# Designing a minibinder against ribosome-binding factor A

The target was ribosome-binding factor A from Verrucomicrobiae.

Target sequence: MPNLRQFRVRELLKREIGEILRREIPVETAGLVSVHDVILSNDLKSATVFVGILGSTEQKKHTEKLLHQLQPRIRGQLSKGVVLKYTPRLRFKVDDSVAEGDRVLRILDEIEKDLPQE

Starting binder sequence: NNKSEVKKAILSAVYSDDGKSVFIHIYAEFIDPDGEPMIYDGLFEVPVSDPAHDRILEAIERIRRRMQ

Computed backbone of the complex, before any changes:
């Protein structure tokens, strides 16, 4: 069974991080950025944030660099906007899926890639 | 080494009552590249008409076989 506390924290982080990204990343230079999913550590101290970028190839490259550069600032804003015992450390990954089936397949491909070797 | 490693994966695919969608549940416990234990738990509804439908089912079967 899924952990209800983790689910609720995940949904809060998706919303709050999405709002922060909209404020910090101008659409004109970076394209349209959205949060697709958040993966949390069991202790809630770390989070991987999957972001979608709708834009040119150059905008996507620029935004990947910008997300890395802005990570400490985004985490700082997150700590001010949420009531959590720990503000999770953030790592951003670009998700270029545009349809639900593609997103599912990419997740499955990542799991398959990371399975223990036989 | 800075690679993720999956420790547990539980995958299910259940068709909707009208047969037009498949519900995909992905649960995975893994160690990320920094050595942090992580959990993924996602639920998706995918139309049977989605071009990825067959490949999703095939990937689920391959993963299940390797985790059994």
């Amino acid at each position: 069974m899924p952990n209800l506390r983790q689910f609720r924290v995940r949904e809060l982080l998706k919303r709050e991080i999405g709002e922060i990204l909209r404020r910090e990343i101008p659409v004109e230079t970076a394209g349209l950025v959205s949060v697709h999913d958040v993966i949390l550590s069991n202790d809630l101290k770390s989070a991987t944030v999957f972001v979608g970028i709708l834009g040119s190839t150059e905008q996507k490259k620029h935004t990947e660099k910008l997300l890395h550069q802005l990570q400490p600032r985004i985490r700082g804003q997150l700590s001010k906007g949420v009531v959590l015992k720990y503000t999770p450390r953030l790592r951003f990954k670009v998700d270029d899926s545009v349809a639900e089936g593609d997103r599912v397949l990419r997740i499955l491909d990542e799991i398959e890639k990371d399975l223990p070797q036989e | 080494n800075n690679k993720s490693e999956v420790k547990k994966a539980i995958l299910s695919a259940v068709y909707s009552d009208d047969g037009k969608s498949v519900f995909i549940h992905i649960y995975a416990e893994f160690i990320d590249p920094d050595g942090e234990p992580m959990i993924y738990d996602g639920l998706f509804e995918v139309p049977v008409s989605d071009p990825a439908h067959d490949r999703i089912l095939e990937a689920i079967e391959r993963i299940r076989r390797r985790m059994q």

All structures and binding outcomes described here were computed, and none was measured in an experiment.

## The binder's second and third strands

The first trial, Tyr40→Arg in the binder's third strand, was predicted to leave binding about the same. Tyrosine had rested against target Ile107. Arginine kept that contact, reached target Ile39 and formed a salt bridge with target Asp37, while binder Pro37 gained a backbone hydrogen bond to target Asn42. The extra contacts brought no clear benefit, so the starting design remained the current lead.

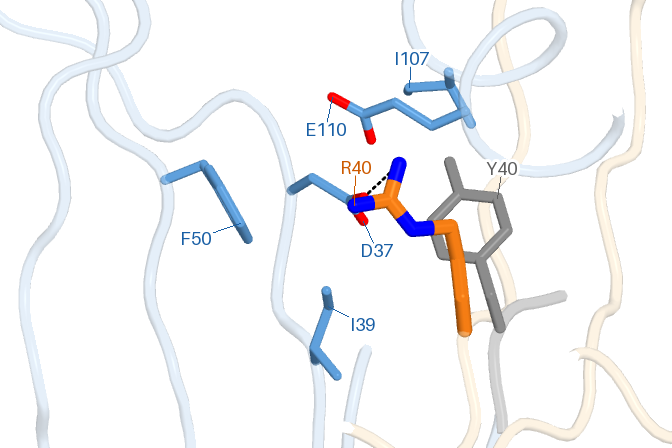
Tyr40→Arg, with the old side chain in gray, the new one in orange, and target residues including Asp37, Ile39 and Ile107 in blue. Only one of the repeated predictions is pictured each time, with dashes for its possible hydrogen bonds; the discussion ignores those that don't recur across predictions.

Combining Tyr40→Arg with Asp41→Asn was predicted to improve binding. Arg40 behaved as before. Where Asp41 had lacked a stable partner, asparagine hydrogen-bonded to the backbone of target Pro2 and Asn3 and lay against target Phe7. Binder His25 and Tyr27 also engaged the target's N-terminus. An amide can donate hydrogen bonds that aspartate cannot, which may explain the gain, although Asn41 was never tested without a change at position 40. Both mutations were carried forward.

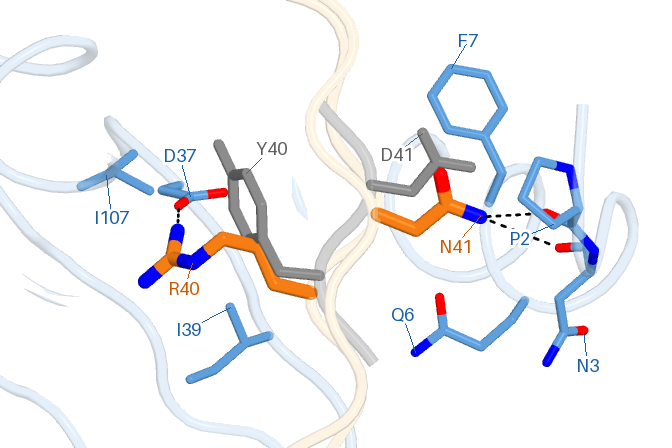
Tyr40→Arg and Asp41→Asn with target Pro2, Asn3, Phe7, Asp37, Ile39 and Ile107.

In the second strand, Ile26→Met made little difference to predicted binding. Methionine retained the contacts with Ile107 and Leu108 on the target's C-terminal helix and added Val104, but binder Ala28 lost touch with target Ile111. This looked like an even trade of hydrophobic contacts, and Ile26 stayed.

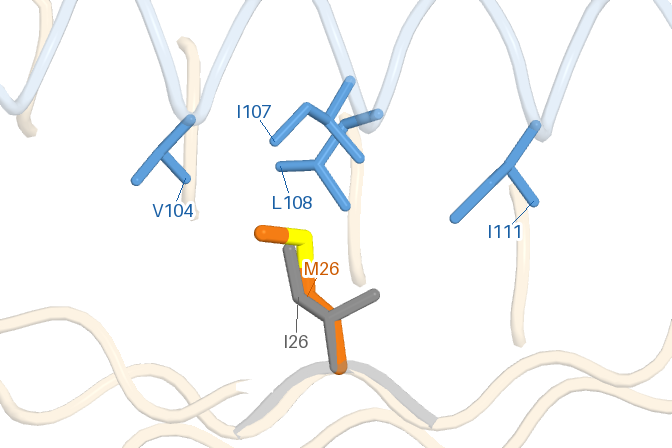
Ile26→Met beside target Val104, Ile107, Leu108 and Ile111.

Gly42→Asn, in the third strand, was predicted to impair binding and was dropped. Glycine had only grazed target Phe7 and Arg10. Asparagine hydrogen-bonded to target Asp37, and binder Asp32 gained a salt bridge with target Arg91, but contacts with target Met1, Pro2 and Gln6 were lost. Fitting in the larger side chain may have disturbed the neighboring interactions.

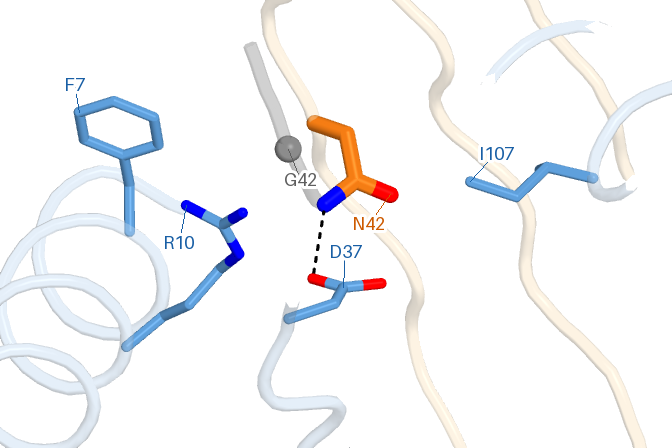
Gly42→Asn with target Phe7, Arg10, Asp37 and Ile107.

The next trial, Phe30→Ser in the second strand, was predicted to impair binding too. The ring had made only glancing contact with target Ile39, and serine made no lasting contact. The binder shifted, picking up interactions elsewhere while its His25 and Tyr27 lost contacts at the target's N-terminus. Phe30, which was retained, may have helped support the binder's shape or orientation.

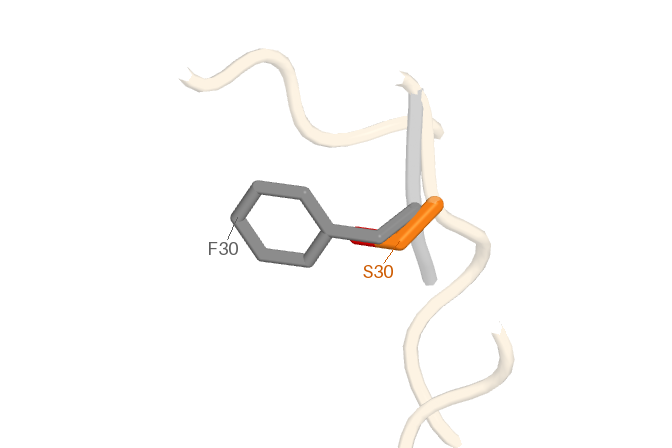
Phe30→Ser, with the old binder superimposed on the new pose and no target residue near enough to draw.

Asn41→Met was predicted to impair binding severely. Methionine lay against target Gln6 and Phe7, and its backbone hydrogen-bonded to target Arg10, but the bonds to the backbone of target Pro2 and Asn3 disappeared. Binder His25 and Tyr27 lost N-terminal contacts as well. Nonpolar packing apparently could not replace the amide's hydrogen bonds, so Asn41 stayed.

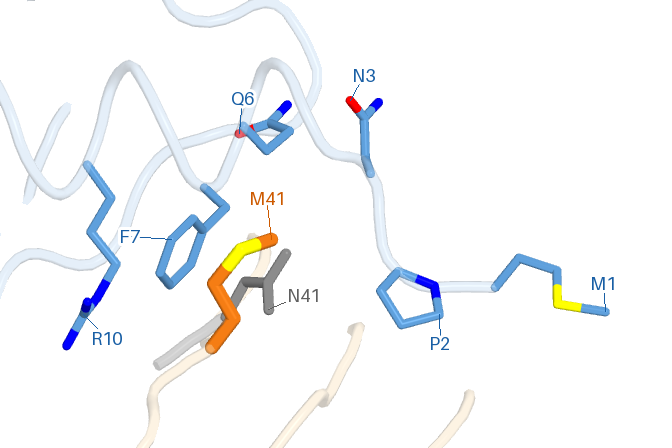
Asn41→Met among target Pro2, Asn3, Gln6, Phe7 and Arg10.

Ile26→Lys was predicted to impair binding greatly and was discarded. Isoleucine had sat against target Ile107 and Leu108, whereas the lysine variant could not be placed reliably on the target. Its contacts were therefore uncertain, but since methionine was tolerated, the cost of burying a charge in a hydrophobic patch is a plausible cause.

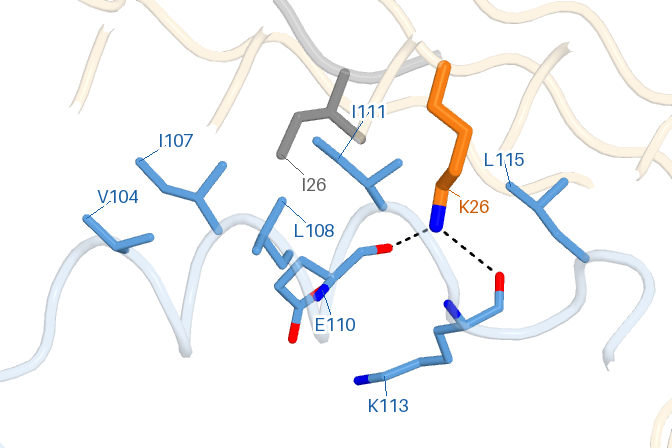
Ile26→Lys with target residues including Val104, Ile107, Leu108 and Ile111.

Gly42→Ser was predicted to improve binding greatly and became part of the current lead. In place of glycine's faint contacts, serine hydrogen-bonded to target Asp37. Binder Phe44 exchanged target Asp37 for Arg103, while binder Ala28 and Val46 lost contacts with the target's C-terminal helix. Asparagine had also bonded to Asp37, so serine's advantage probably lay in doing so with less bulk.

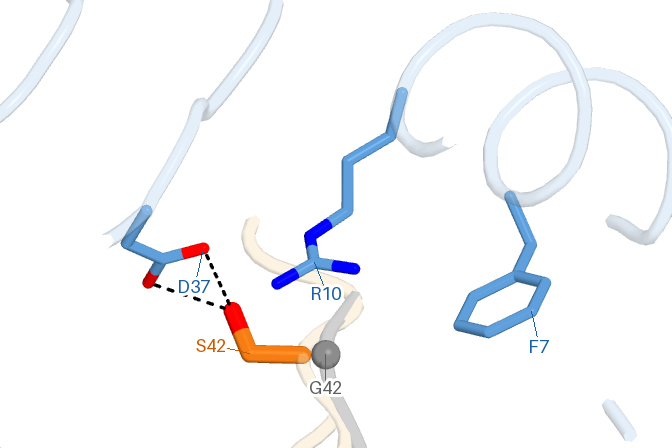
Gly42→Ser beside target Phe7, Arg10 and Asp37.

## The binder's helix

Predicted binding hardly changed with Arg62→Lys. Either side chain lay against target Glu112 and formed a salt bridge with it, and in the variant binder Arg66 joined that pairing. Both positive residues seemed adequate here, and the current lead kept arginine.

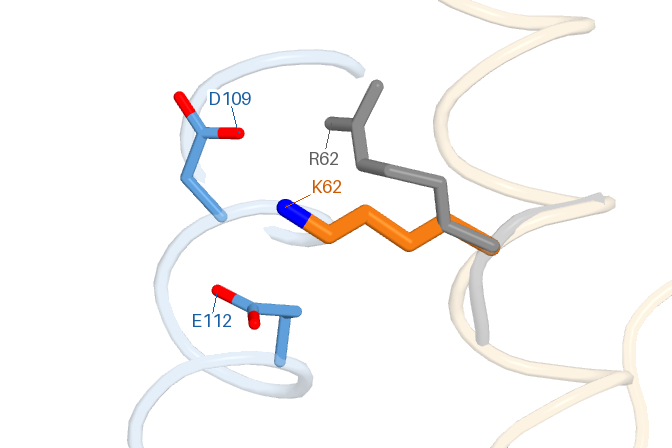
Arg62→Lys with target Asp109 and Glu112.

## Along the paired strand

The binder mutation Ile39→Asn was predicted to impair binding sharply and was rejected. Both residues paired with target Leu40, backbone to backbone. Isoleucine had also packed against target Gln6 and Asn42, whereas asparagine hydrogen-bonded to them. Polar neighbors do not always call for a polar partner: such bonds must compete with water, and isoleucine's packing and preference for strands were probably worth more.

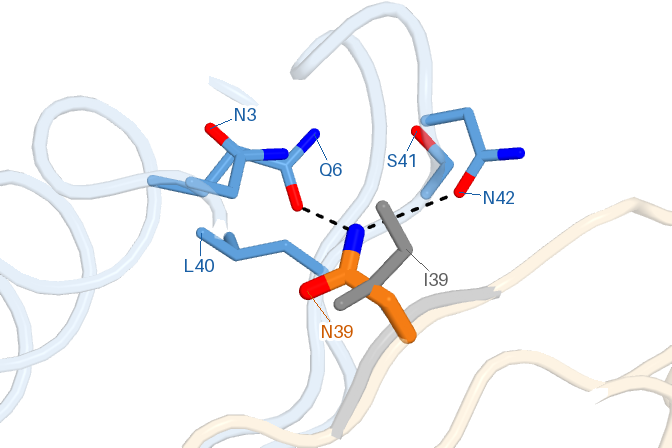
Binder Ile39→Asn with target Gln6, Leu40, Ser41 and Asn42.

Ser42→Ala was predicted to impair binding by a wide margin. Without the hydroxyl, the hydrogen bond to target Asp37 vanished, and alanine merely brushed target Phe7, Arg10 and Asp37. Binder Asn41 also lost its bond to target Arg10, and binder Phe44 left target Arg103. This suggested that the position needed a hydrogen-bonding group as well as small size. Serine stayed.

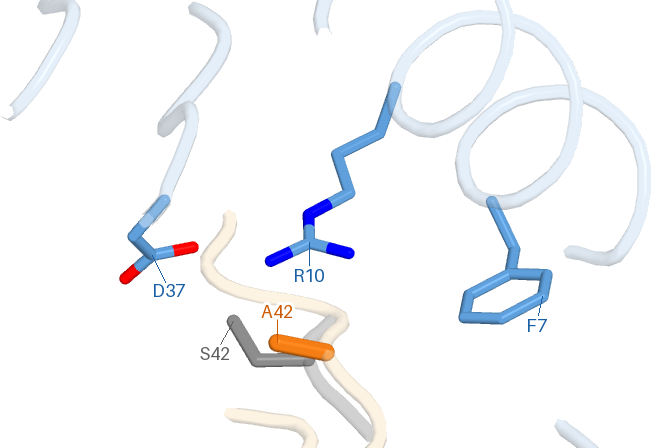
Ser42→Ala near target Phe7, Arg10 and Asp37.

Pro37→Tyr was predicted to be roughly neutral and was not adopted. The backbone hydrogen bond with target Asn42 survived, and the ring leaned against the same residue to no evident advantage. Because that bond used the main chain, it may have been fairly indifferent to the side chain.

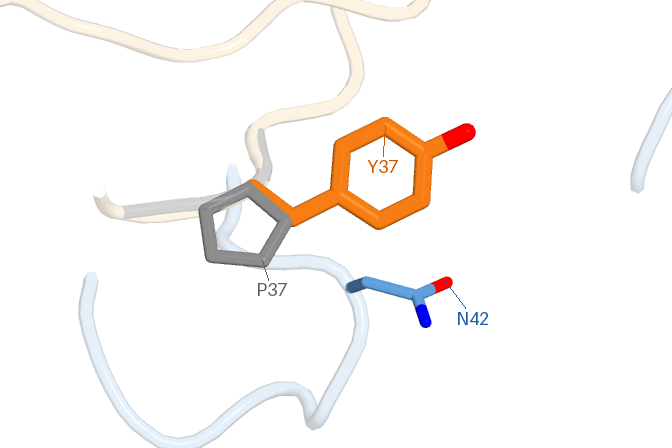
Pro37→Tyr next to target Asn42.

Leu43→Pro was predicted to improve binding, and it joined the current lead. Proline touched target Phe7 as leucine had, while binder Asn41 gained a hydrogen bond to target Gln6. Proline restricts the backbone and may have held this stretch in a favorable shape, though the contacts alone did not establish that.

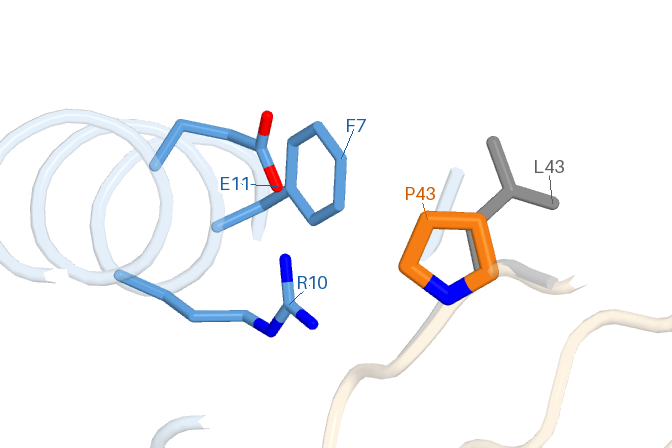
Leu43→Pro with target Phe7, Arg10 and Glu11.

The trial of Met38→Val was predicted to impair binding heavily. Methionine had stretched along target Ile39, Leu40 and Ser41, while valine found no consistent partner. Binder Ile39 and Asn41 also lost hydrogen bonds to the target's N-terminal region. The branched side chain was probably too short to reach the target strand, and Met38 was kept.

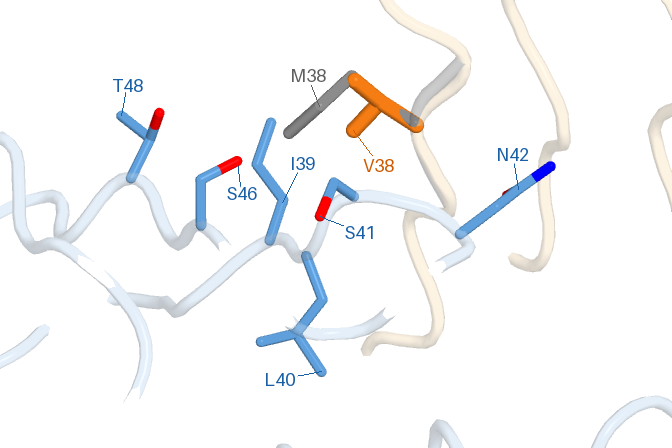
Met38→Val alongside target Ile39, Leu40 and Ser41.

With Pro37→Asn, predicted binding stayed about level. The main-chain bond to target Asn42 again persisted, although packing against it was lost, and binder Glu36 gained a salt bridge to target Arg89. The position appeared permissive, and proline remained.

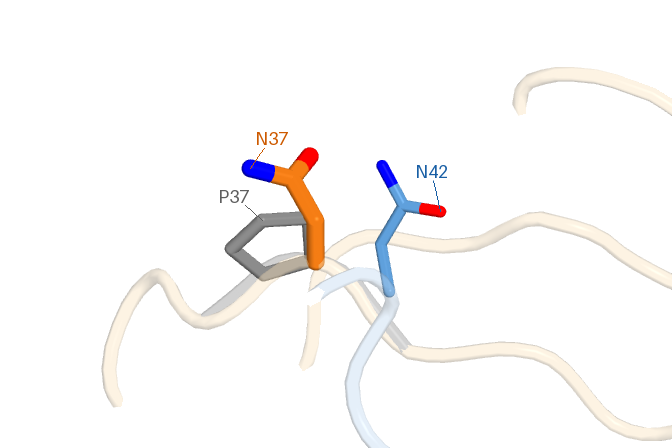
Pro37→Asn beside target Asn42.

## Facing the target's terminal helices

Val6→Ile, in the binder's first strand, had no appreciable effect on predicted binding and was set aside. Both residues touched target Ile111, Asp114 and Leu115 and made a backbone hydrogen bond with Asp114. The extra carbon found no new partner.

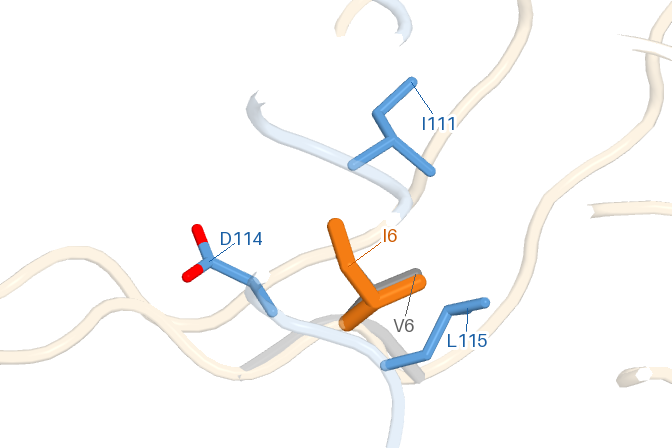
Val6→Ile with target Ile111, Asp114 and Leu115.

Pro43→Tyr was predicted to impair binding, so proline was retained. Tyrosine still met target Phe7, and binder Glu36 paired with target Arg89, but binder Ile10 lost contact with target Pro2. Leucine, proline and tyrosine all reached Phe7, which suggested that proline's advantage came from backbone shape.

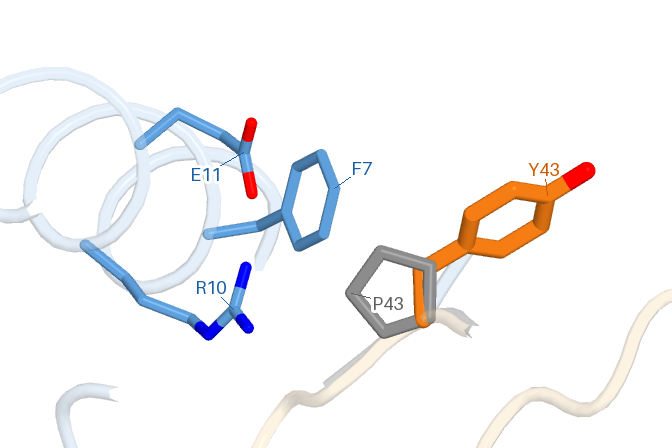
Pro43→Tyr near target Phe7, Arg10 and Glu11.

Together, His25→Met and Arg40→Tyr were predicted to impair binding severely, and neither was kept. Histidine had touched target Met1 and Phe7, whereas methionine made no stable contact. Tyrosine still reached target Ile39 and Ile107, but replaced the salt bridge to target Asp37 with a hydrogen bond and packing. Other contacts with target Pro2, Asn3 and Gln6 fell away. Either mutation, or both, could have been responsible.

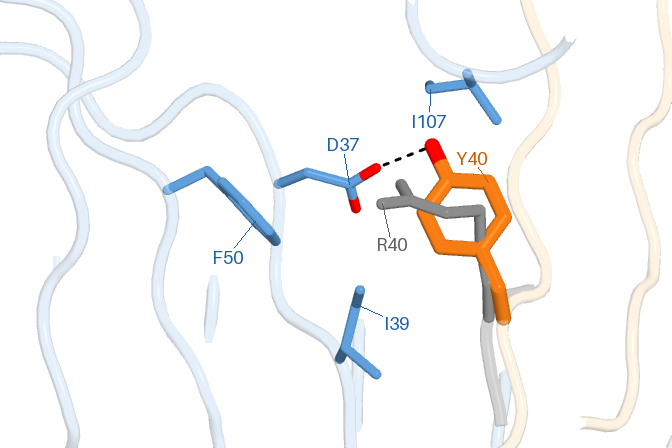
Arg40→Tyr with target Asp37, Ile39, Phe50 and Ile107.

In the binder's helix, Arg55→Asp left predicted binding essentially unchanged. Both side chains touched target Leu105, and arginine had no salt bridge with the target to lose, which may be why reversing the charge mattered so little. The current lead kept Arg55.

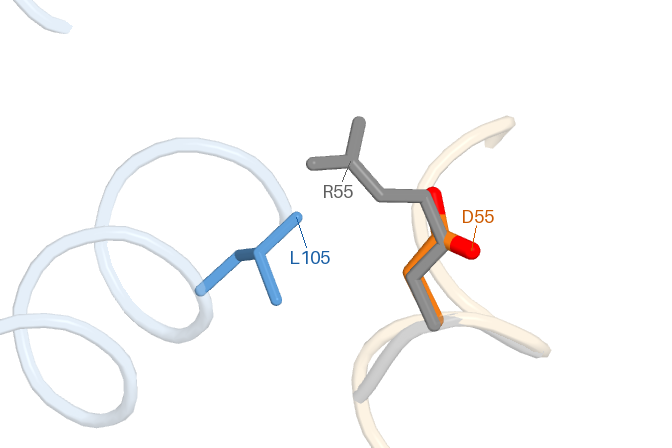
Arg55→Asp next to target Leu105.

## The whole interface

The best design carried Tyr40→Arg, Asp41→Asn, Gly42→Ser and Leu43→Pro, which together were predicted to improve binding greatly over the start. Its interface was modelled with confidence.

Final binder sequence: NNKSEVKKAILSAVYSDDGKSVFIHIYAEFIDPDGEPMIRNSPFEVPVSDPAHDRILEAIERIRRRMQ

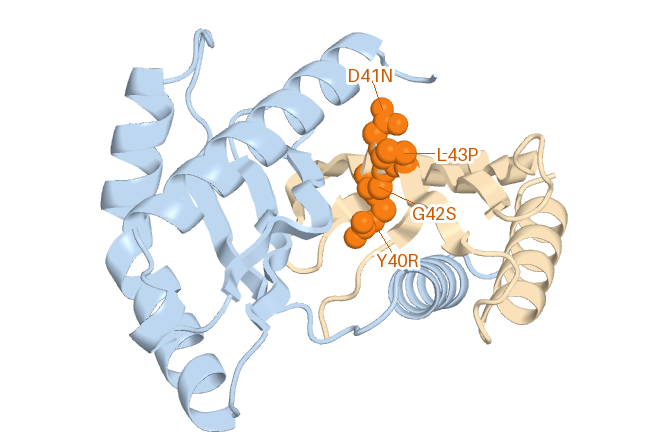
The final complex, with the target in pale blue, the binder in pale orange and the side chains that differ from the start as orange spheres.

The predictions favored a binder that covered two surfaces. Along the target's C-terminal helix and the loop beyond it, Val104, Ile107, Leu108, Ile111 and Leu115 were met by hydrophobic binder residues, including Val6, Ile26, Phe44, Ile56 and Ile63. Conservative mutations on this side changed little, and position 26 was best kept nonpolar.

The gains came in the binder's third strand, which faced the target's strand from Asp37 to Ser41 and its N-terminal region. Here the predictions favored a long hydrophobic side chain at binder position 38, a branched hydrophobic one at 39, an amide at 41 to bond with the target backbone, a small hydroxyl at 42 for target Asp37, and proline at 43. Binder Arg40 and His25 belonged to this arrangement, though neither was shown to help by itself, while positions 37 and 55 tolerated quite different residues.

The predictions argued against lysine at binder position 26, trimming Phe30 or Met38, making 39 polar or 41 nonpolar, enlarging Ser42 or removing its hydroxyl, and exchanging Pro43 for a bulky ring. Added hydrogen bonds and salt bridges did not reliably improve predicted binding, and appeared most useful when the side chain also fitted the space available.